Shaping a minibinder against ribonuclease VapC

The target is the bacterial ribonuclease VapC: MQVLVDTSVWSEFLRRKAMHSSEIRNTLKALIEHKRLLLIGPVRQELLSGVRTADQFLELRHKLRAFPDLPISTEDYETAAEYFNRCRSDGIQGSFTDFLICAVANNHRALIYTTDGDFQHFSRVLPVSLFRPEE

The starting minibinder, which is the first template for swaps: VDDEFTPEERAELDRIWAEFDALVEADDSFYGGDDDDDEYNLELLYYALYVLALLQAREERREARRR

Structure prediction before any mutation:
């Protein structure tokens, strides 16, 4: 089963307060070794946007170019818009990237790995499943 | 278990992850300065991406043998 890892997990993976992230780090190691980690353009964009120096940006970009994005289709964008509207109707807020993650995950039968509690709310309304490290 | 690494591949991956773990332990025991609430440890990212690059190269060699 493929796992779409969102920016919140990547941020915890990179953050200096690592003591709260040991489960996340061990989980990402396993996903990496077993080639279960999916990357999409919006997450790539957010990762690159998180780097503050030009030298770090260029190096990260170069390394990430070795791994292609999972393509995002017109249908994925349309589904993301539908998911945004469905969640908004229930008073659930999220970013455009959140709903792209949900749409792509559903269309590829992938699990979503996130630390963002909003995805618990999304999963009650949207046809997506969250990755649980012990499962 | 079903797609085994060679002993050389396993040893290299284990070495990279050991360096990753050492960096994590050093970072955990040291609390940074005043303005680093959002400070990333980009060396962790380099190790993770290094593993991904090694796995990509391995896959390319395996695919080349199948053509």
């Amino acid at each position: 089963m493929q796992v779409l890892v969102d920016t919140s997990v990547w941020s915890e993976f990179l953050r200096r307060k690592a003591m709260h992230s040991s489960e996340i780090r061990n989980t990402l190691k396993a996903l990496i070794e077993h080639k279960r980690l999916l990357l999409i353009g919006p997450v790539r964009q957010e990762l690159l946007s998180g780097v503050r120096t030009a030298d770090q940006f260029l190096e990260l970009r170069h390394k990430l170019r070795a791994f292609p994005d999972l393509p995002i289709s017109t249908e994925d964008y349309e589904t993301a818009a539908e998911y945004f509207n469905r969640c908004r109707s229930d008073g659930i807020q999220g970013s455009f990237t959140d709903f792209l993650i949900c749409a792509v995950a559903n269309n590829h039968r992938a699990l979503i790995y996130t630390t963002d509690g909003d995805f618990q709310h999304f999963s009650r309304v949207l046809p997506v499943s969250l990755f649980r490290p012990e499962e | 278990v079903d797609d085994e690494f060679t002993p050389e591949e396993r040893a290299e991956l284990d070495r990279i992850w050991a360096e990753f773990d050492a960096l994590v332990e050093a970072d955990d025991s040291f609390y940074g300065g005043d303005d680093d609430d959002d400070e990333y440890n980009l060396e962790l990212l380099y190790y993770a991406l290094y593993v991904l690059a090694l796995l990509q190269a391995r896959e390319e060699r395996r695919e080349a043998r199948r053509r």

All structures here are computed, and every statement about binding comes from prediction rather than measurement.

The first variant combines Y40L, L42P and L55A. The binder's Tyr40 touches the target's Ser11 and Leu14, Leu42 its Gln56, and Leu55 its Ile32 and Glu33. This variant is predicted to bind more tightly and becomes the template. Leu40 trades a hydrogen bond to Ser11 for a backbone bond to Arg16, Pro42 meets the target's Glu59 and Leu60, and Ala55 meets Glu33 and Lys35. Neighbouring binder leucines gain hydrophobic contacts, suggesting better seating, though no single swap can be credited.

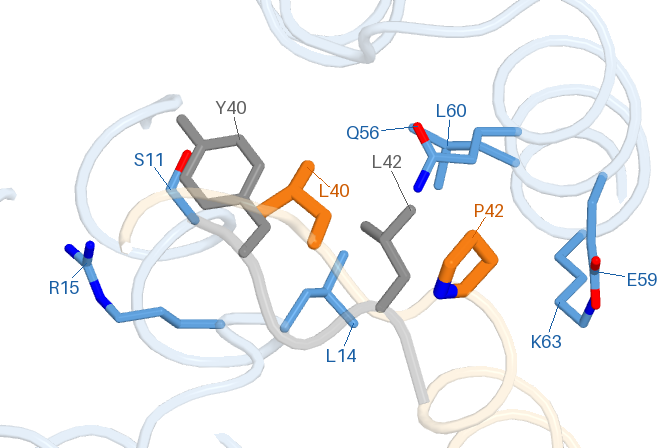
Y40L and L42P near the target's Ser11, Leu14, Glu59 and Leu60, with old side chains gray, new ones orange and target residues blue. Here and below, any dashes link polar atoms that lie close in one sampled model; only those that persist from model to model count as bonds in the text.

V51Y and A55Q alter helix 2 where it lies against the target's Ile32, Glu33 and Lys35. The predicted outcome is a large loss of affinity. No reliable docking emerges, perhaps because the larger side chains lack room.

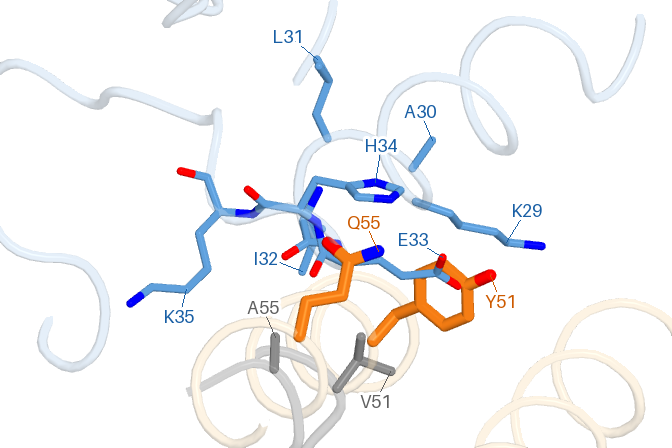
V51Y and A55Q, laid onto the template's pose, near the target's Ile32, Glu33 and Lys35.

F20V and A48S change two residues that touch the target's Phe13, with Phe20 also reaching Arg25 and Lys29. The modelled complex is far weaker than the template's. Its arrangement is uncertain, but a smaller side chain and an added hydroxyl could both spoil the nonpolar cover over Phe13.

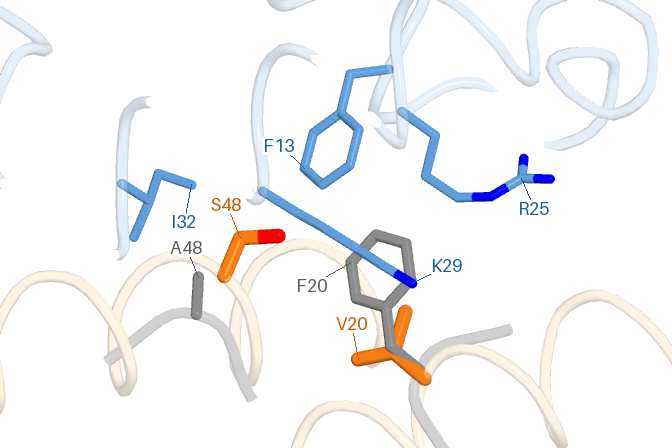
F20V and A48S near the target's Phe13, Arg25 and Lys29.

F5N and D27I replace a ring resting on the target's Glu33 and an acid paired with its Arg16. Against the template, predicted binding is much weaker. The binder finds no convincing placement, and either lost interaction could be responsible.

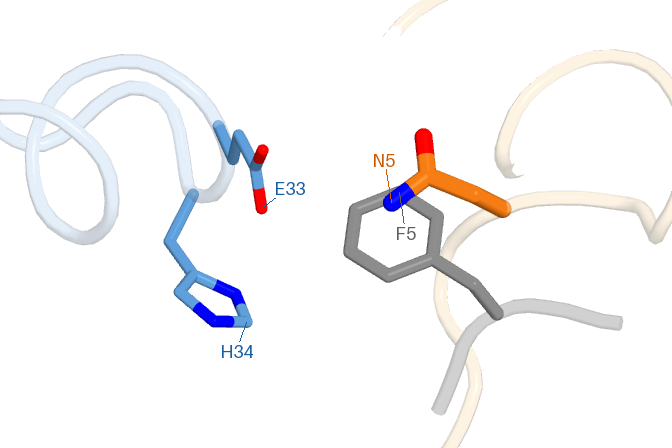
F5N near the target's Glu33 and His34.

R10A, F20M and Y46W affect, respectively, a salt bridge to the target's Glu33, the packing around its Phe13, and a contact with its Lys63. This variant is expected to bind far less tightly. With no dependable structure, the cause stays open, although Phe20 has again lost its ring.

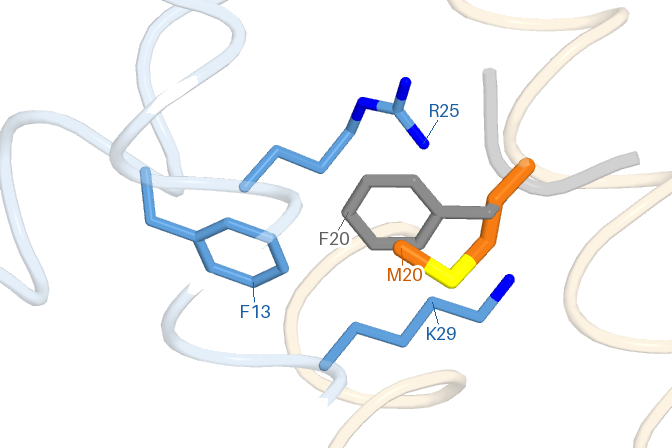
F20M near the target's Phe13, Arg25 and Lys29.

D21Y and Q56A replace a salt bridge partner of the target's Lys29 and a hydrogen bond partner of its Lys35. The prediction is a steep drop in affinity. The binding mode is unresolved, but these lysines plausibly need their polar partners.

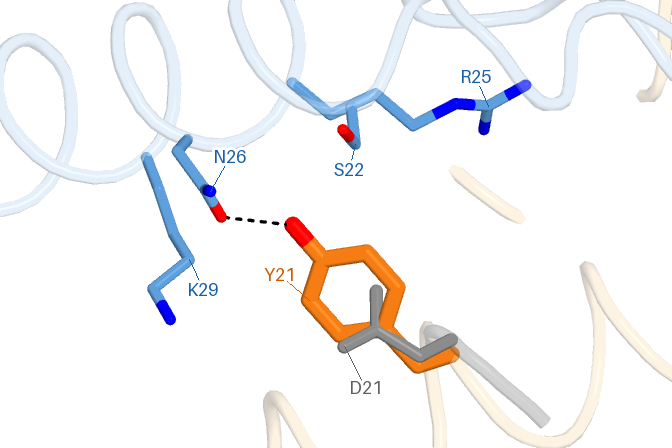
D21Y near the target's Arg25, Asn26 and Lys29.

L13V and E59D shorten binder residues that touch the target's Glu33 and pair with its Lys35. The complex is predicted to hold more tightly, and this variant becomes the template. Both interactions survive, and the binder's Arg58 gains a hydrogen bond to the Glu33 backbone. Shorter side chains may let the helices settle closer.

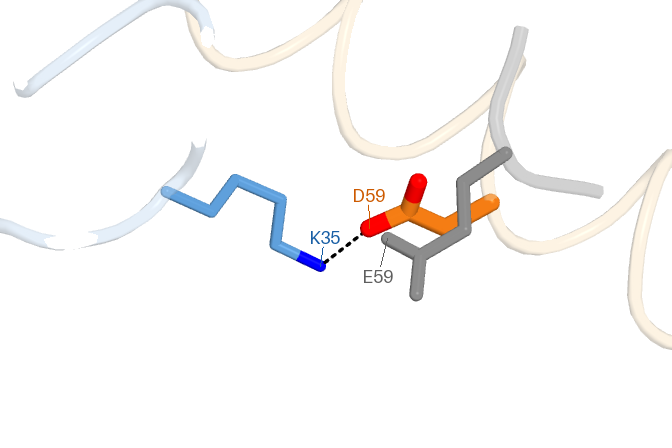
E59D beside the target's Lys35.

D35E, L52N and L54I come next. The binder's Asp35 grazes the target's Lys17, Leu52 touches its Phe67, and Leu54 has no lasting contact. Computed binding is about equivalent, and the template stays. Asn52 still touches Phe67, while the salt bridge to Lys35 disappears without evident cost.

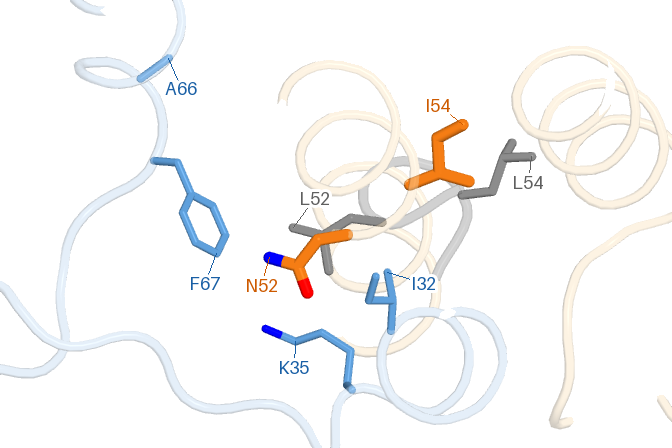
L52N and L54I near the target's Ile32, Lys35 and Phe67.

L40A, L44Q and L45F change three leucines around the target's Leu14, with Leu45 also reaching Trp10, Lys63 and Leu64. This variant is predicted to bind much less tightly. Phe45 extends its contacts, but Ala40 and Gln44 only skim the surface. Uncovering hydrophobic Leu14 is a likely cost, though crowding by the new ring is also possible.

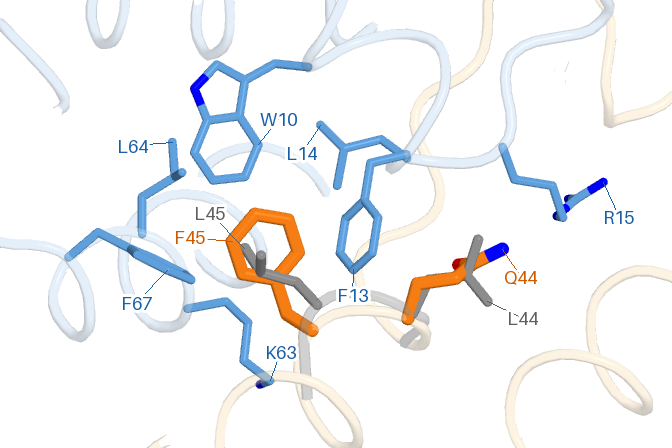
L44Q and L45F near the target's Trp10, Leu14 and Leu64.

In Y31Q, L44I and Y46K, the binder's Tyr31 has no regular partner, Leu44 touches the target's Leu14, and Tyr46 its Lys63. Predicted affinity is essentially unchanged, so the template stands. Gln31 and Lys46 make only glancing contacts. Ile44 still covers Leu14, suggesting that either branched hydrophobic residue serves.

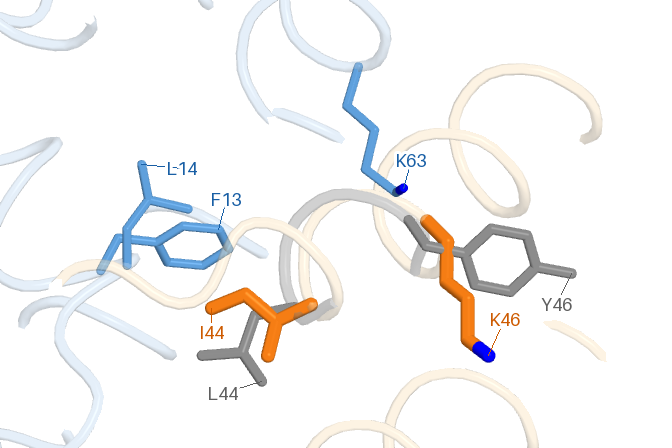
L44I and Y46K near the target's Phe13, Leu14 and Lys63.

D37W and L40Y replace a loop acid without a steady partner and the leucine on the target's Ser11 and Leu14. The modelled complex holds about as tightly as the template's, which is retained. Trp37 reaches the target's Arg52, while Tyr40 hydrogen bonds to Ser11 and adds packing on Leu47, Val51 and Leu60. Why these extra contacts bring no gain is unclear.

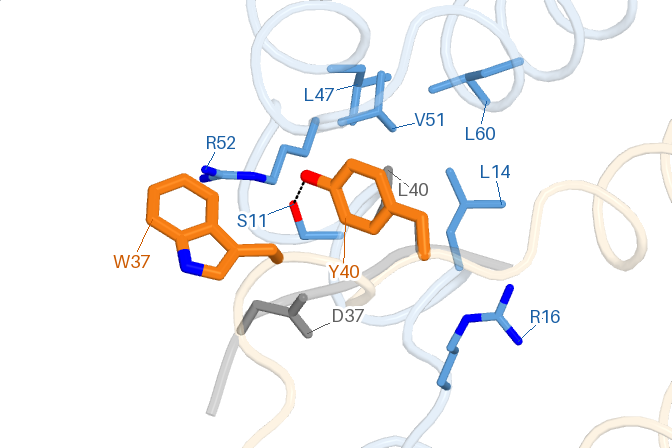
L40Y and D37W near the target's Ser11, Leu14, Leu47 and Arg52.

V24M and L40D change the residue against the target's Arg25 and the same loop leucine. Compared with the template, predicted binding is far weaker. Met24 keeps its contact, but Asp40 only brushes Ser11, and several binder contacts with the target's Arg16 vanish. A carboxylate probably suits this largely hydrophobic site poorly.

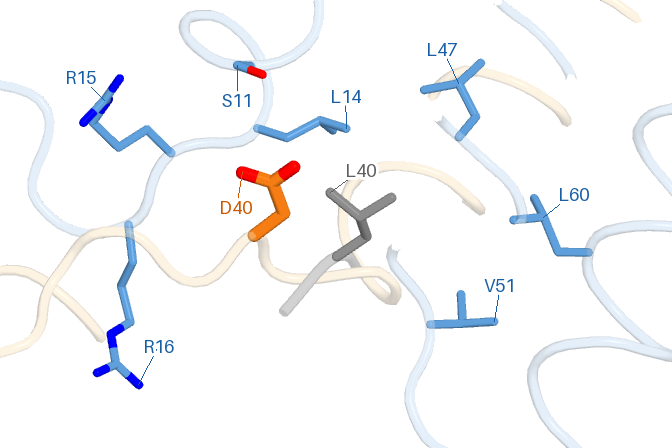
L40D near the target's Ser11, Leu14 and Arg16.

D35E and L49A alter the acid grazing the target's Lys17 and a leucine lying on its Ala66 and Phe67. This variant is expected to bind more tightly and becomes the template. Glu35 remains marginal and Ala49 hardly touches the target, but the binder's Leu45 now reaches Phe67 and Leu52 reaches Ile32. Removing bulk may let those neighbours fit better, although L49A is not tested alone.

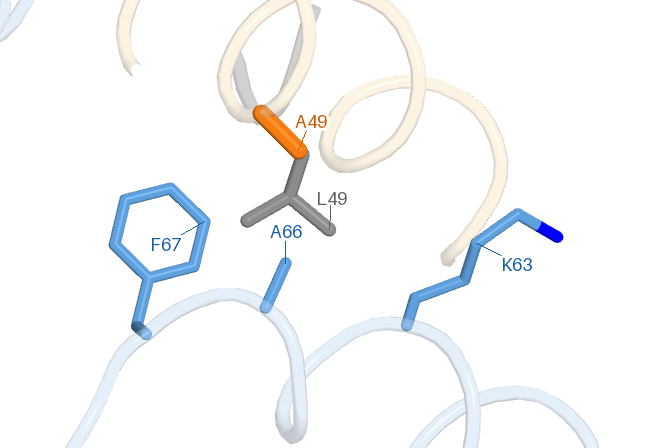
L49A near the target's Lys63, Ala66 and Phe67.

F5Y and L52N modify the ring on the target's Glu33 and the leucine spanning its Ile32 and Phe67. The predicted result is a loss of affinity. Tyr5 and Asn52 add hydrogen bonds to the backbones of Glu33 and Ala66, respectively. These may not repay the lost Ile32 packing and the lost salt bridge to Lys35.

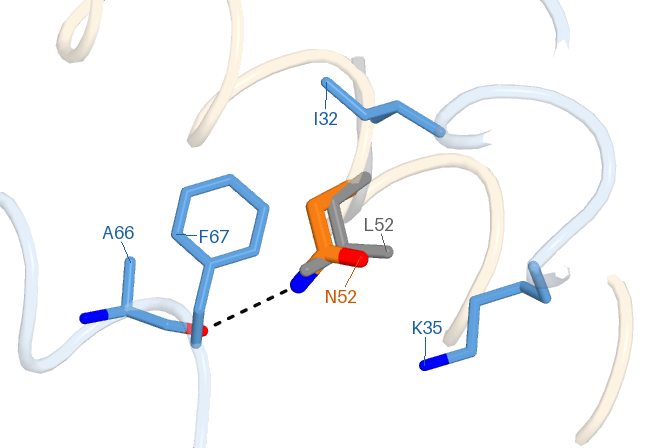
L52N near the target's Ile32, Ala66 and Phe67.

N41D and Q56N accompany L52N in another variant. The binder's Asn41 touches the target's Arg16 and bonds to its Leu14 backbone, while Gln56 bonds to its Lys35. The complex is modelled as weaker than the template's. Asp41 gains a salt bridge to Arg16 and Asn56 keeps its bond, but Asn52 leaves Ile32 and the binder's Glu39 loses contacts with Arg16. The new charge may disturb the loop.

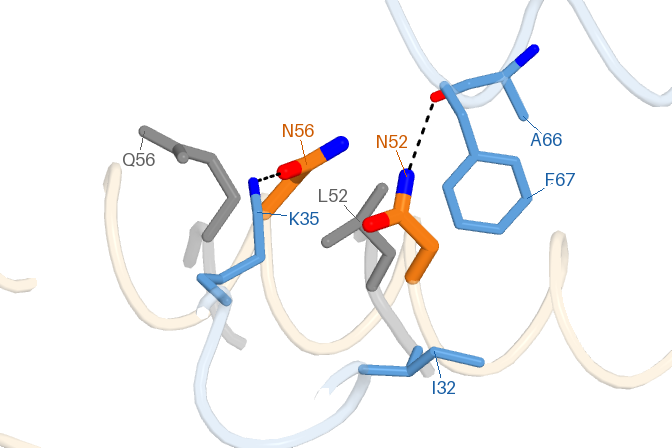
L52N and Q56N near the target's Ile32, Lys35 and Phe67.

F20W and R58K change the ring on the target's Phe13, Arg25 and Lys29 and the arginine bonded to its Glu33 backbone. Relative to the template, computed binding is weaker. Trp20 keeps the same partners, whereas Lys58 has no stable contact. The missing bond may matter, or the larger ring may fit less well.

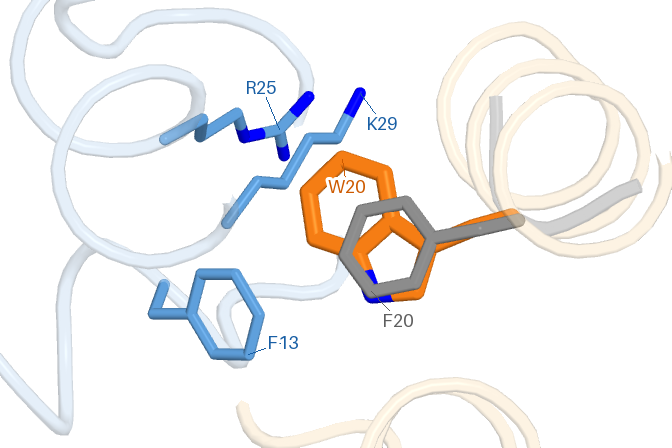
F20W near the target's Phe13, Arg25 and Lys29.

D27L, paired with L52N, replaces an acid bridged to the target's Arg16 as well as the leucine on its Ile32 and Phe67. This variant is predicted to bind about as tightly, leaving the template in place. Leu27 still touches Arg16, and the binder's Asp37 takes over the salt bridge. Asn52 again leaves Ile32, so that contact appears dispensable in some settings, perhaps helped here by new loop bonds.

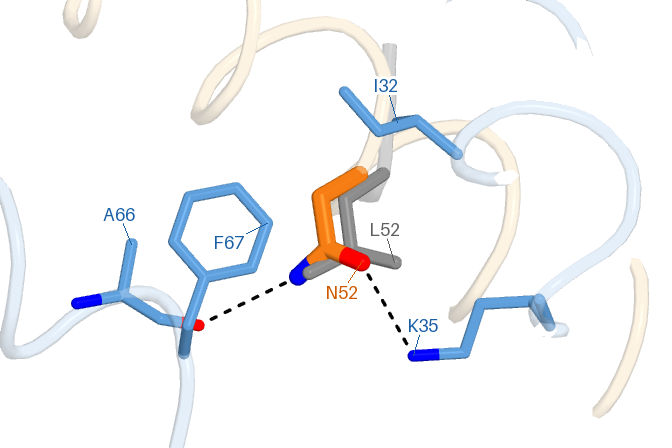
L52N beside the target's Ile32, Lys35, Ala66 and Phe67.

Y46H and Q56N alter the binder's contacts with the target's Lys63 and Lys35. The prediction is no real change in affinity, and the template is kept. His46 still rests on Lys63 and Asn56 still bonds to Lys35, so the smaller residues seem to do the same jobs.

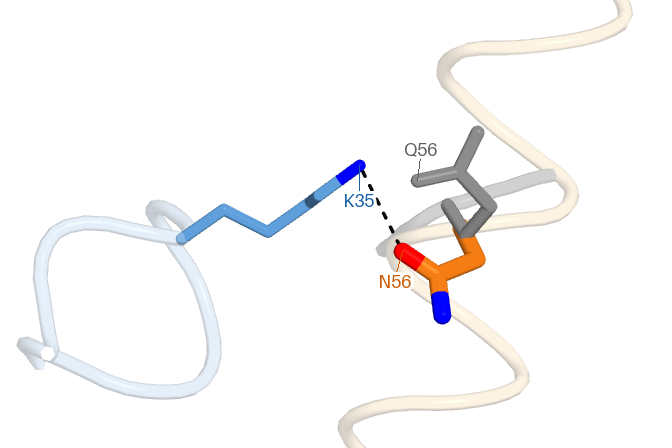
Q56N beside the target's Lys35.

L40A and D59M replace the leucine on the target's Ser11 and Leu14 and the acid paired with its Lys35. The complex is expected to hold less tightly than the template's. Ala40 retains only its backbone bond to Arg16, and Met59 touches Lys35 without a charge to offer. The lost packing echoes the other weakened variants at position 40, though both swaps may contribute.

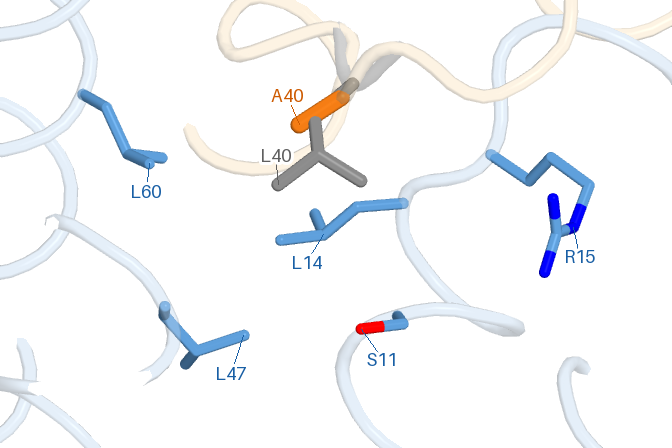
L40A near the target's Ser11, Leu14 and Leu47.

The best design carries L13V, D35E, Y40L, L42P, L49A, L55A and E59D. It has a confidently modelled interface and is predicted to bind far more tightly than the starting minibinder.

Its sequence is: VDDEFTPEERAEVDRIWAEFDALVEADDSFYGGDEDDDELNPELLYYAAYVLALAQARDERREARRR

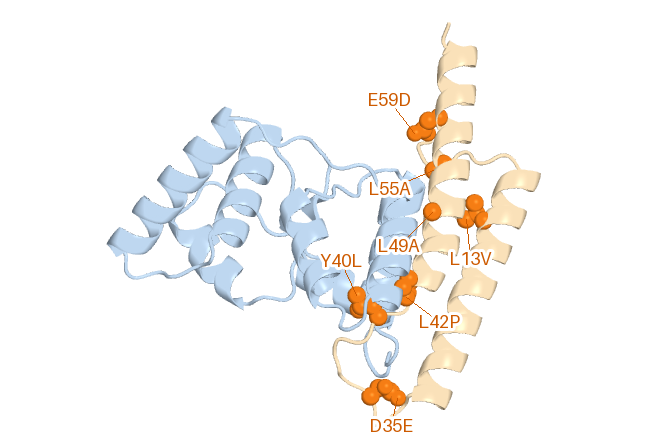
The final complex, with the target pale blue, the binder pale orange and side chains that differ from the start as orange spheres.

The predictions favor hydrophobic cover over the target's Phe13, Leu14 and Phe67. On the binder, that means phenylalanine at 20, leucine or tyrosine at 40, leucine or isoleucine at 44, leucine at 45 and alanine at 48. Leucine at 52 is the safer choice, since variants with asparagine there at best match their template. Compact residues at 42, 49, 51 and 55 appear to help helix 2 sit well.

Around this core, the predictions favor polar partners for the target's charges: the binder's Arg10 and Arg58 for Glu33, Asp21 for Lys29, acids near Arg16, and Asp59 with an amide at 56 for Lys35. They argue against alanine or aspartate at 40, combined bulk at 51 and 55, and assuming that added contacts always raise predicted affinity. Because every variant combines swaps, these preferences remain inferences.